Biochemist: Which surface of this Catenulispora cupin domain-containing protein does the antibody Fv cover?

Target: MHVFNRSTAQASTTGAVEVVRWEQFQGADQLPFGGMWYSVAPGSSSAKDQHPDVELSLVLGGVAEVEAADGTITAVAAGSGFLLASNESHIVHNSSPDTPVVVFSAYWMPDGDPQNTETRER

Starting Fv: VH: QVQLVQSGAEVKKPGASVKVSCKGSGYTFTSYAIHWVRQAPGQRLEWIGEIYPGAGYIRYNQKFKGRVTLTVDISASTAYMELSSLRSEDTAVYYCARTKYGKYYFDIWGQGTLVTVSS VL: DVVMTQSPLSLPVTPGEPASISCRSSQSVVLRYGSDYINWYLQKPGQSPQLLIYGTFIRYSGVPDRFSGSGSGTDFTLKISRVEAEDVGVYYCMQVGPDLNTFGQGTKVEIK

Folding the sequences together gives this model.
């Protein structure tokens, strides 16, 4: 059994966002998905992100205010989650004055229809 | 054993095209993306693009978009990179490398394929 | 476009001594909400590149613990605590980005 601990792990920090990537933990290289914890400091926002992976996120603390590409913001409280489709642009805001947003995310490439010489149409 | 084996060296004239193959073995081919990277003599490594065989997604370095085509043959566990309208500055060793889904690092590289473009 | 600048470009070392390689990006690139994601590769003479460090600081399986990575924002470092003869070759940093992956020029490490 491998226990992952966010508080003692090495983090990458950009401004008010802290990311603990699960790639650093023993046994995580066997997972069929990428995993991370991240936190957004009070009164702060993540950078805009967009990627081909599907991303499942579970809010562990605070309220994640998730902005879509059209500017729509959806509040997701602790105990709830959100699913980002492939290439869905997003920003995570934290408008709380004193409570960090803490999120776990799992991400993976969706299965496709494999083609010998064909790219997927748009 | 896990490996990526590339096709042999090529010599081309300016304006021609080249197609380099990269055969994966010892692993589930559709669980990994294939990236292409080149190294001109005395120059840095340069990322060309990536293809996700299982997901069917392709991404190109904008510098090469319009001249490069990435394809796969899943039944042969083989990825291909075709570069057209060759110039002398395209002379380089071309590598394929793999990345497991959900990861962002190249853990296994092919042996490289020298492409020489001479007039 | 992102430019990755390594220093030094040539690093002669004495076995048993520490070595440090710097990698600087022209702009910070954020991947999955966090800071830059930097990989370090070693290309030994006559070989393909091999992975040493990924995610800025994570050692790849089987890489000796004398190798360590650090940094944030635009400044990144690979350290070798005690250089061994097998460590010779060219070291490349690579910044992972959402649209582009960018390599540094390489640092040639050789025994003096």
């Amino acid at each position: 059994m491998h226990v992952f601990n966010r508080s003692t792990a090495q983090a990458s920090t950009t401004g008010a966002v802290e990311v603990v990537r699960w790639e650093q933990f023993q046994g995580a290289d066997q997972l069929p998905f990428g995993g991370m914890w991240y936190s957004v400091a009070p009164g702060s926002s993540s950078a805009k992100d967009q990627h081909p992976d599907v991303e499942l996120s579970l809010v562990l603390g605070g309220v994640a205010e998730v902005e879509a590409a059209d500017g729509t913001i959806t509040a997701v409280a602790a105990g709830s989650g959100f699913l980002l489709a492939s290439n869905e642009s997003h920003i995570v805001h934290n408008s709380s004055p004193d409570t960090p947003v803490v999120v776990f995310s799992a991400y993976w490439m969706p299965d496709g229809d494999p083609q010998n010489t064909e790219t997927r149409e748009r | 054993q896990v490996q990526l084996v590339q096709s042999g060296a090529e010599v081309k004239k300016p304006g021609a095209s080249v197609k380099v193959s990269c055969k994966g073995s010892g692993y589930t081919f559709t669980s990994y993306a294939i990236h292409w990277v080149r190294q001109a003599p005395g120059q840095r490594l340069e990322w060309i693009g990536e293809i996700y065989p299982g997901a069917g997604y392709i991404r190109y370095n904008q510098k090469f978009k319009g001249r490069v085509t990435l394809t796969v043959d899943i039944s042969a566990s083989t990825a291909y990179m075709e570069l057209s309208s060759l110039r002398s500055e395209d002379t380089a060793v071309y590598y394929c490398a793999r990345t497991k889904y959900g990861k962002y690092y190249f853990d296994i590289w092919g042996q490289g394929t020298l492409v020489t473009v001479s007039s | 476009d992102v430019v990755m600048t390594q220093s030094p470009l040539s690093l002669p070392v004495t076995p048993g001594e520490p070595a440090s390689i710097s990698c600087r990006s022209s702009q910070s690139v954020v991947l999955r909400y966090g800071s830059d994601y930097i990989n370090w590769y070693l290309q030994k003479p006559g070989q393909s590149p091999q992975l040493l460090i990924y995610g800025t600081f994570i050692r790849y399986s089987g890489v000796p613990d004398r190798f360590s990575g650090s940094g944030s924002g635009t400044d990144f470092t690979l350290k070798i605590s005690r250089v061994e003869a097998e460590d010779v070759g060219v070291y490349y940093c690579m910044q992972v980005g959402p649209d582009l992956n960018t390599f540094g020029q390489g640092t040639k490490v050789e025994i003096k």

Structural biologist: It covers strands bearing target M36, Y38 and Y107, acidic loop residues D49 and D53, a helix carrying E23, and the loop around M109. Numbering is sequential along each chain, and antibody residues are marked VH or VL. All structures and binding outcomes here are computational estimates, with no measurements behind them.

Biochemist: What happens in VL with V to Y at position 30, L to N at position 31 and G to K at position 34?

Structural biologist: Together they are predicted to diminish binding. VL Y30 and K34 both engage target D49, but the pose shifts, VL position 31 loses its backbone hydrogen bond to target R21, and VL R32 loses its bond to target H51. Those losses may outweigh the gains.

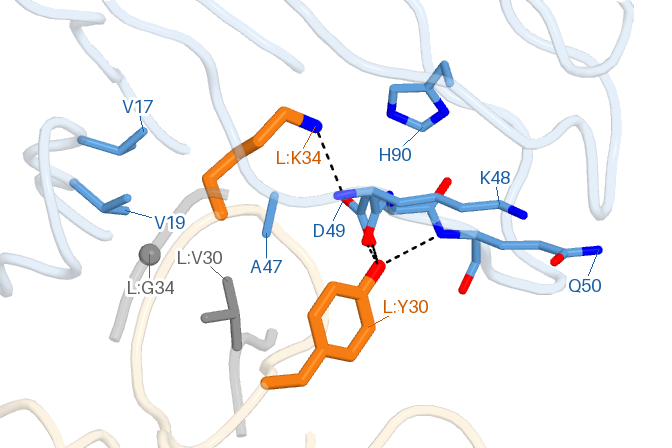
VL G to K at position 34 and V to Y at position 30 near target K48, D49 and H90, with old side chains gray, new ones orange and target residues blue. Each close-up shows one of several predicted models, with close polar atoms joined by dashes; the description keeps to bonds found in a majority of the models.

Biochemist: And Y to M at position 33 with I to T at position 58, both in VL?

Structural biologist: Predicted binding is about unchanged, so the parent stays. Methionine cannot make tyrosine's hydrogen bond to target H90, but still lies against Y38, S46 and D49 and reaches V92. Threonine keeps contact with target Q24 while leaving E23.

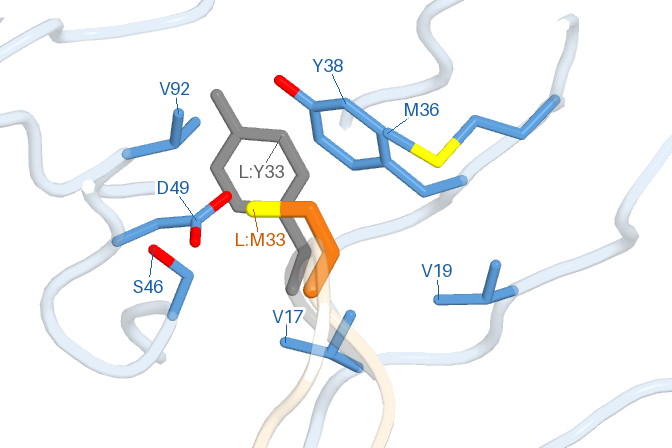
VL Y to M at position 33 among target Y38, S46, D49 and V92.

Biochemist: What about F to R at position 57 of VL?

Structural biologist: That is predicted to diminish binding. Phenylalanine rests against target Q10 and Q24, arginine only against Q10. A flexible, charged side chain may suit this patch poorly.

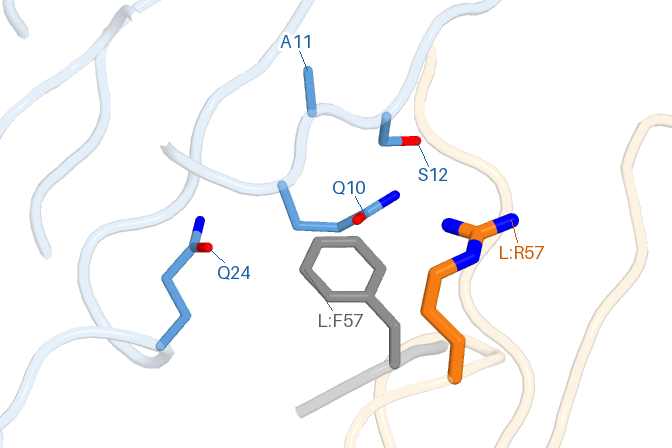
VL F to R at position 57 beside target Q10 and Q24.

Biochemist: How does K to R at position 103 of VH fare?

Structural biologist: It is predicted to boost binding, and this variant becomes the parent. Lysine only grazes the target, whereas arginine lies against target E23 and hydrogen-bonds to the backbone of A28, L31 and F33. The charge is the same, so the benefit probably comes from a guanidinium group that can reach several carbonyls at once.

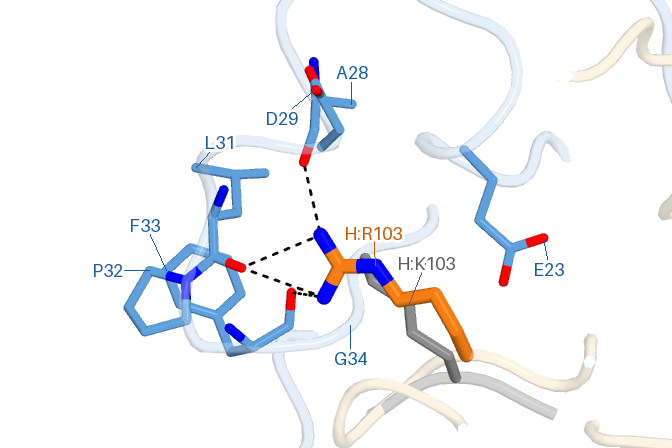
VH K to R at position 103 with target E23, A28, L31 and F33.

Biochemist: Suppose VH takes I to T at position 58, and VL takes Y to H at position 33?

Structural biologist: Modelled binding holds level, and neither is kept. VH position 58 makes no lasting contact either way. VL H33 touches fewer residues than tyrosine, but trades a hydrogen bond to target H90 for one to E55, which may compensate.

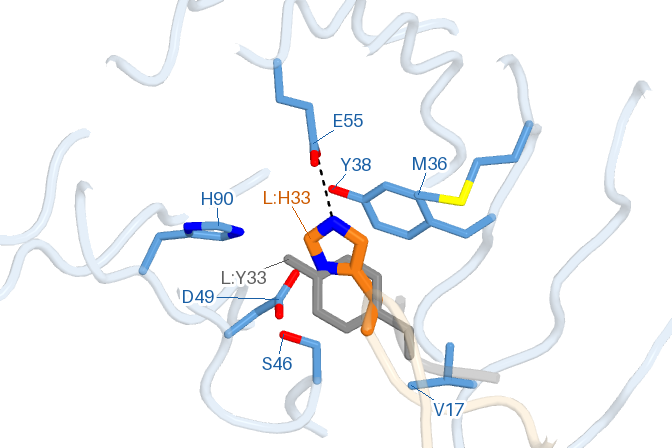
VL Y to H at position 33 near target M36, Y38, E55 and H90.

Biochemist: What does L to D at position 31 of VL do?

Structural biologist: It is predicted to diminish binding sharply. Leucine's backbone bond to target R21 disappears, and the new carboxylate sits near target D49. The pose shifts, plausibly through repulsion between these negative charges, and VL R32 loses its salt bridge to target D53.

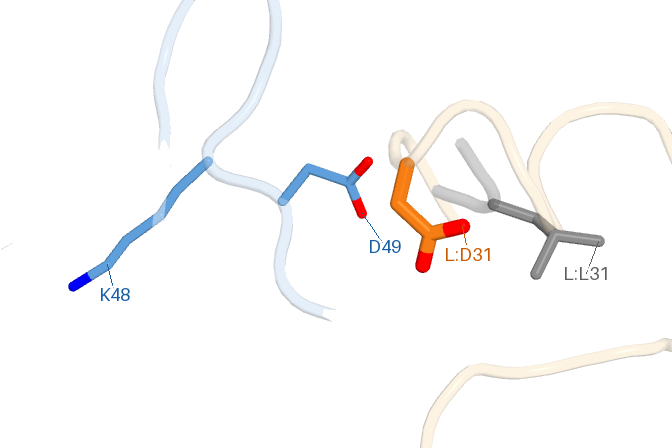
VL L to D at position 31 near target K48 and D49, with the parent laid onto the variant's pose.

Biochemist: And R to P at position 32 with Y to W at position 54, in VL?

Structural biologist: Predicted binding is greatly diminished. In the parent, VL R32 forms salt bridges with target D53 and E55, and VL Y54 bonds to the backbone of target E23. Proline has no charge and constrains the loop, while tryptophan lacks the hydroxyl. The variant cannot be placed reliably, however, so these explanations are tentative.

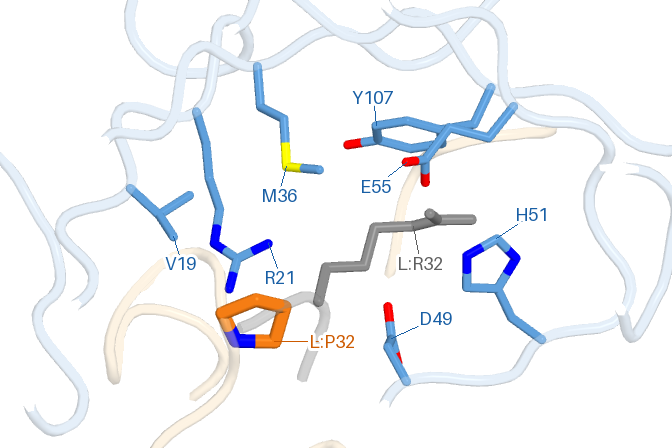
VL R to P at position 32 near target H51, E55 and Y107, with the variant laid onto the parent's pose.

Biochemist: What of Y to G at position 101 and R to S at position 103 in VH, plus S to V at position 35 in VL?

Structural biologist: The combination is predicted to diminish binding. Glycine gives up the packing against target M109, and serine replaces arginine's backbone network with a bond to target E23. Valine touches target T14 but loses the backbone hydrogen bonds to S12 and T14. Any of these could contribute.

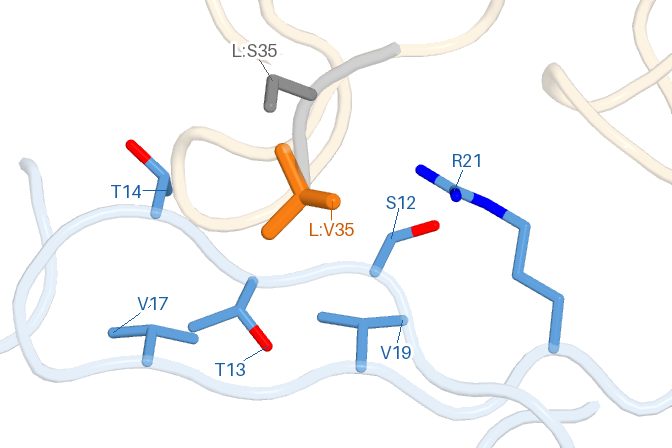
VL S to V at position 35 beside target S12, T13 and T14.

Biochemist: How about S to A at position 35 and Y to W at position 37, in VL?

Structural biologist: This pair is predicted to diminish binding substantially. Alanine retains the backbone bond to target T14, though not S12. Tryptophan still meets target R21 but loses tyrosine's packing and hydrogen bond with E23. The contacts of VL Y33 also rearrange, suggesting a disturbance along the loop.

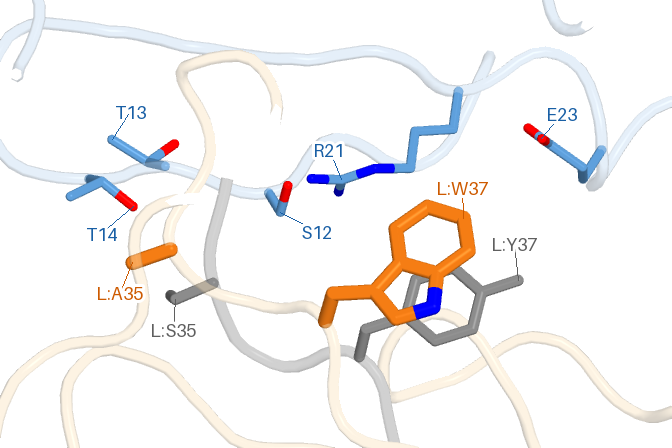
VL S to A at position 35 and Y to W at position 37 with target T14, R21 and E23.

Biochemist: What comes of F to L at position 57 of VL?

Structural biologist: Little changes in predicted binding, and the parent stands. Leucine keeps target Q10 and loses Q24, just as arginine does. Arginine's penalty therefore seems to reflect its charge or polarity more than that missing contact.

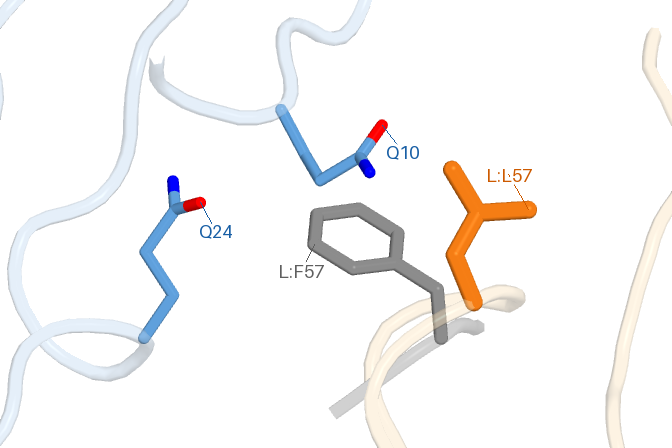
VL F to L at position 57 beside target Q10 and Q24.

Biochemist: And R to Y at position 103 of VH?

Structural biologist: Tyrosine is predicted to diminish binding. It preserves the contact with target E23 and the bond to A28, but not those to target L31 and F33. A lone hydroxyl apparently cannot replace arginine's spread of donors.

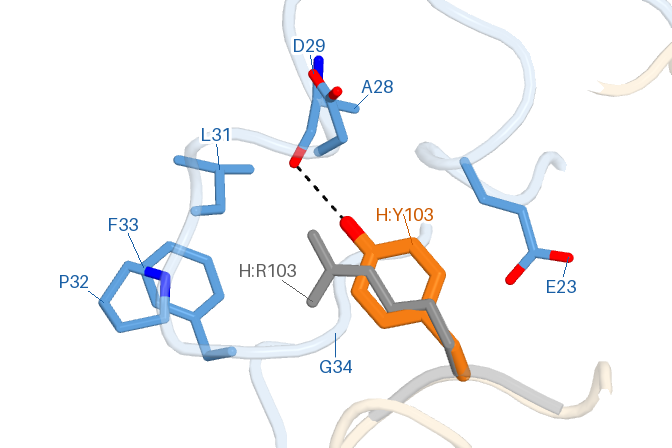
VH R to Y at position 103 with target E23, A28, L31 and F33.

Biochemist: What if Y to Q at position 101 of VH accompanies Y to M at position 33 of VL?

Structural biologist: They are predicted to boost binding, and both pass into the parent. Where tyrosine leans on target M109, glutamine bonds to its backbone and packs against W108. Methionine keeps target Y38, S46 and D49 but loses the H90 bond. Its earlier appearance in a neutral pair hints that glutamine helps, though no variant isolates either substitution.

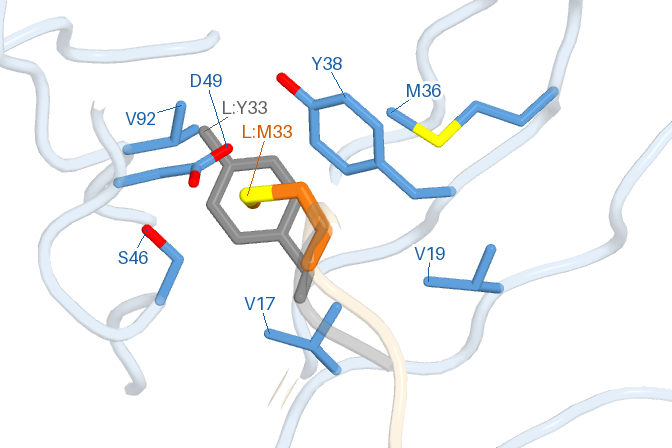
VL Y to M at position 33 among target M36, Y38, S46 and D49.

Biochemist: What about Y to G at position 57 of VH, with R to S at position 32 and Y to D at position 54 of VL?

Structural biologist: Diminished binding is the prediction. Glycine removes a ring that rests on target P52 and M109, and serine forfeits the salt bridges to target D53 and E55. Aspartate puts negative charge beside target E23, which also loses contact with VL Y37. Their separate costs are unknown.

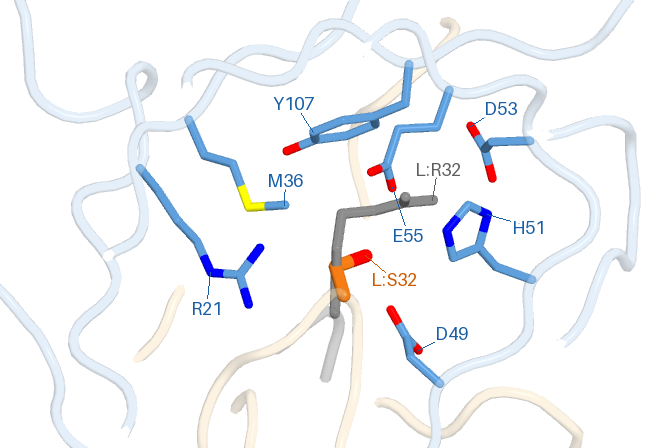
VL R to S at position 32 near target H51, D53 and E55.

Biochemist: And V to H at position 30 of VL?

Structural biologist: Binding is expected to stay much the same, so valine remains. Either side chain merely brushes target T14, which probably explains the tolerance.

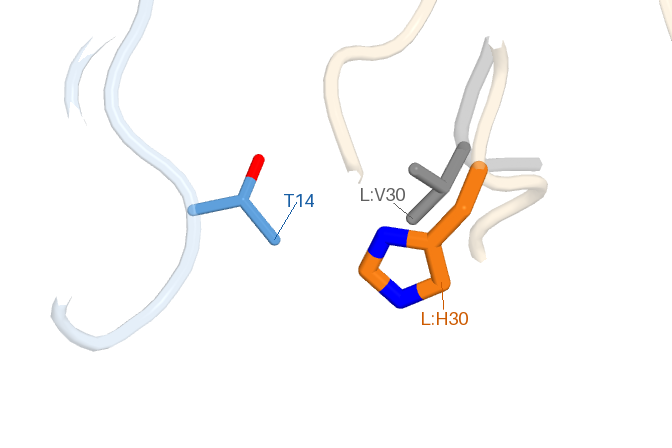
VL V to H at position 30 beside target T14.

Biochemist: What follows from A to F at position 33 of VH, with Y to S at position 54 and I to T at position 58 of VL?

Structural biologist: The set is predicted to boost binding and is carried forward. Phenylalanine reaches target M109, where alanine makes no stable contact. Serine hydrogen-bonds to target E23, and threonine maintains packing against E23 and Q24. VH Y105 also gains contact with target E23, and VH Q101 with the backbone of target P32. The credit cannot be divided.

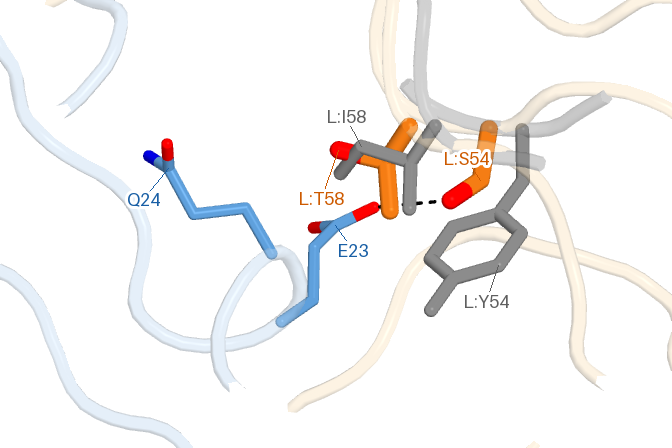
VL I to T at position 58 and Y to S at position 54 beside target E23 and Q24.

Biochemist: Which design comes out best overall?

Structural biologist: That last variant, with a confidently modelled interface and predicted binding far above the start. It carries the new residues F33, Q101 and R103 in VH, and M33, S54 and T58 in VL.

Final Fv: VH: QVQLVQSGAEVKKPGASVKVSCKGSGYTFTSYFIHWVRQAPGQRLEWIGEIYPGAGYIRYNQKFKGRVTLTVDISASTAYMELSSLRSEDTAVYYCARTKQGRYYFDIWGQGTLVTVSS VL: DVVMTQSPLSLPVTPGEPASISCRSSQSVVLRMGSDYINWYLQKPGQSPQLLISGTFTRYSGVPDRFSGSGSGTDFTLKISRVEAEDVGVYYCMQVGPDLNTFGQGTKVEIK

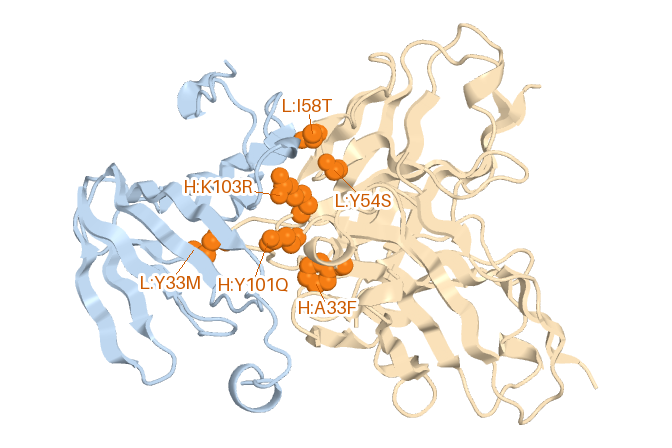
The whole final complex, with the target pale blue, the binder pale orange and side chains that differ from the start as orange spheres.

Biochemist: So what does this target want from a binder?

Structural biologist: The predictions most clearly favor arginine at VH position 103, donating hydrogen bonds to the backbone of target A28, L31 and F33. Combined substitutions also support VL R32 against target D53 and E55, and hydroxyl-bearing VL Y37 and S54 at target E23. Around target M109, they favor aromatic VH F33 and Y57, with VH Q101 bonding to the backbone.

VL positions 33 and 58 appear tolerant, and VL position 57 accepts either hydrophobic residue tried. The predictions discourage arginine there, stripping away the anchoring side chains, and placing acidic residues beside target carboxylates, especially at VL position 31 next to target D49.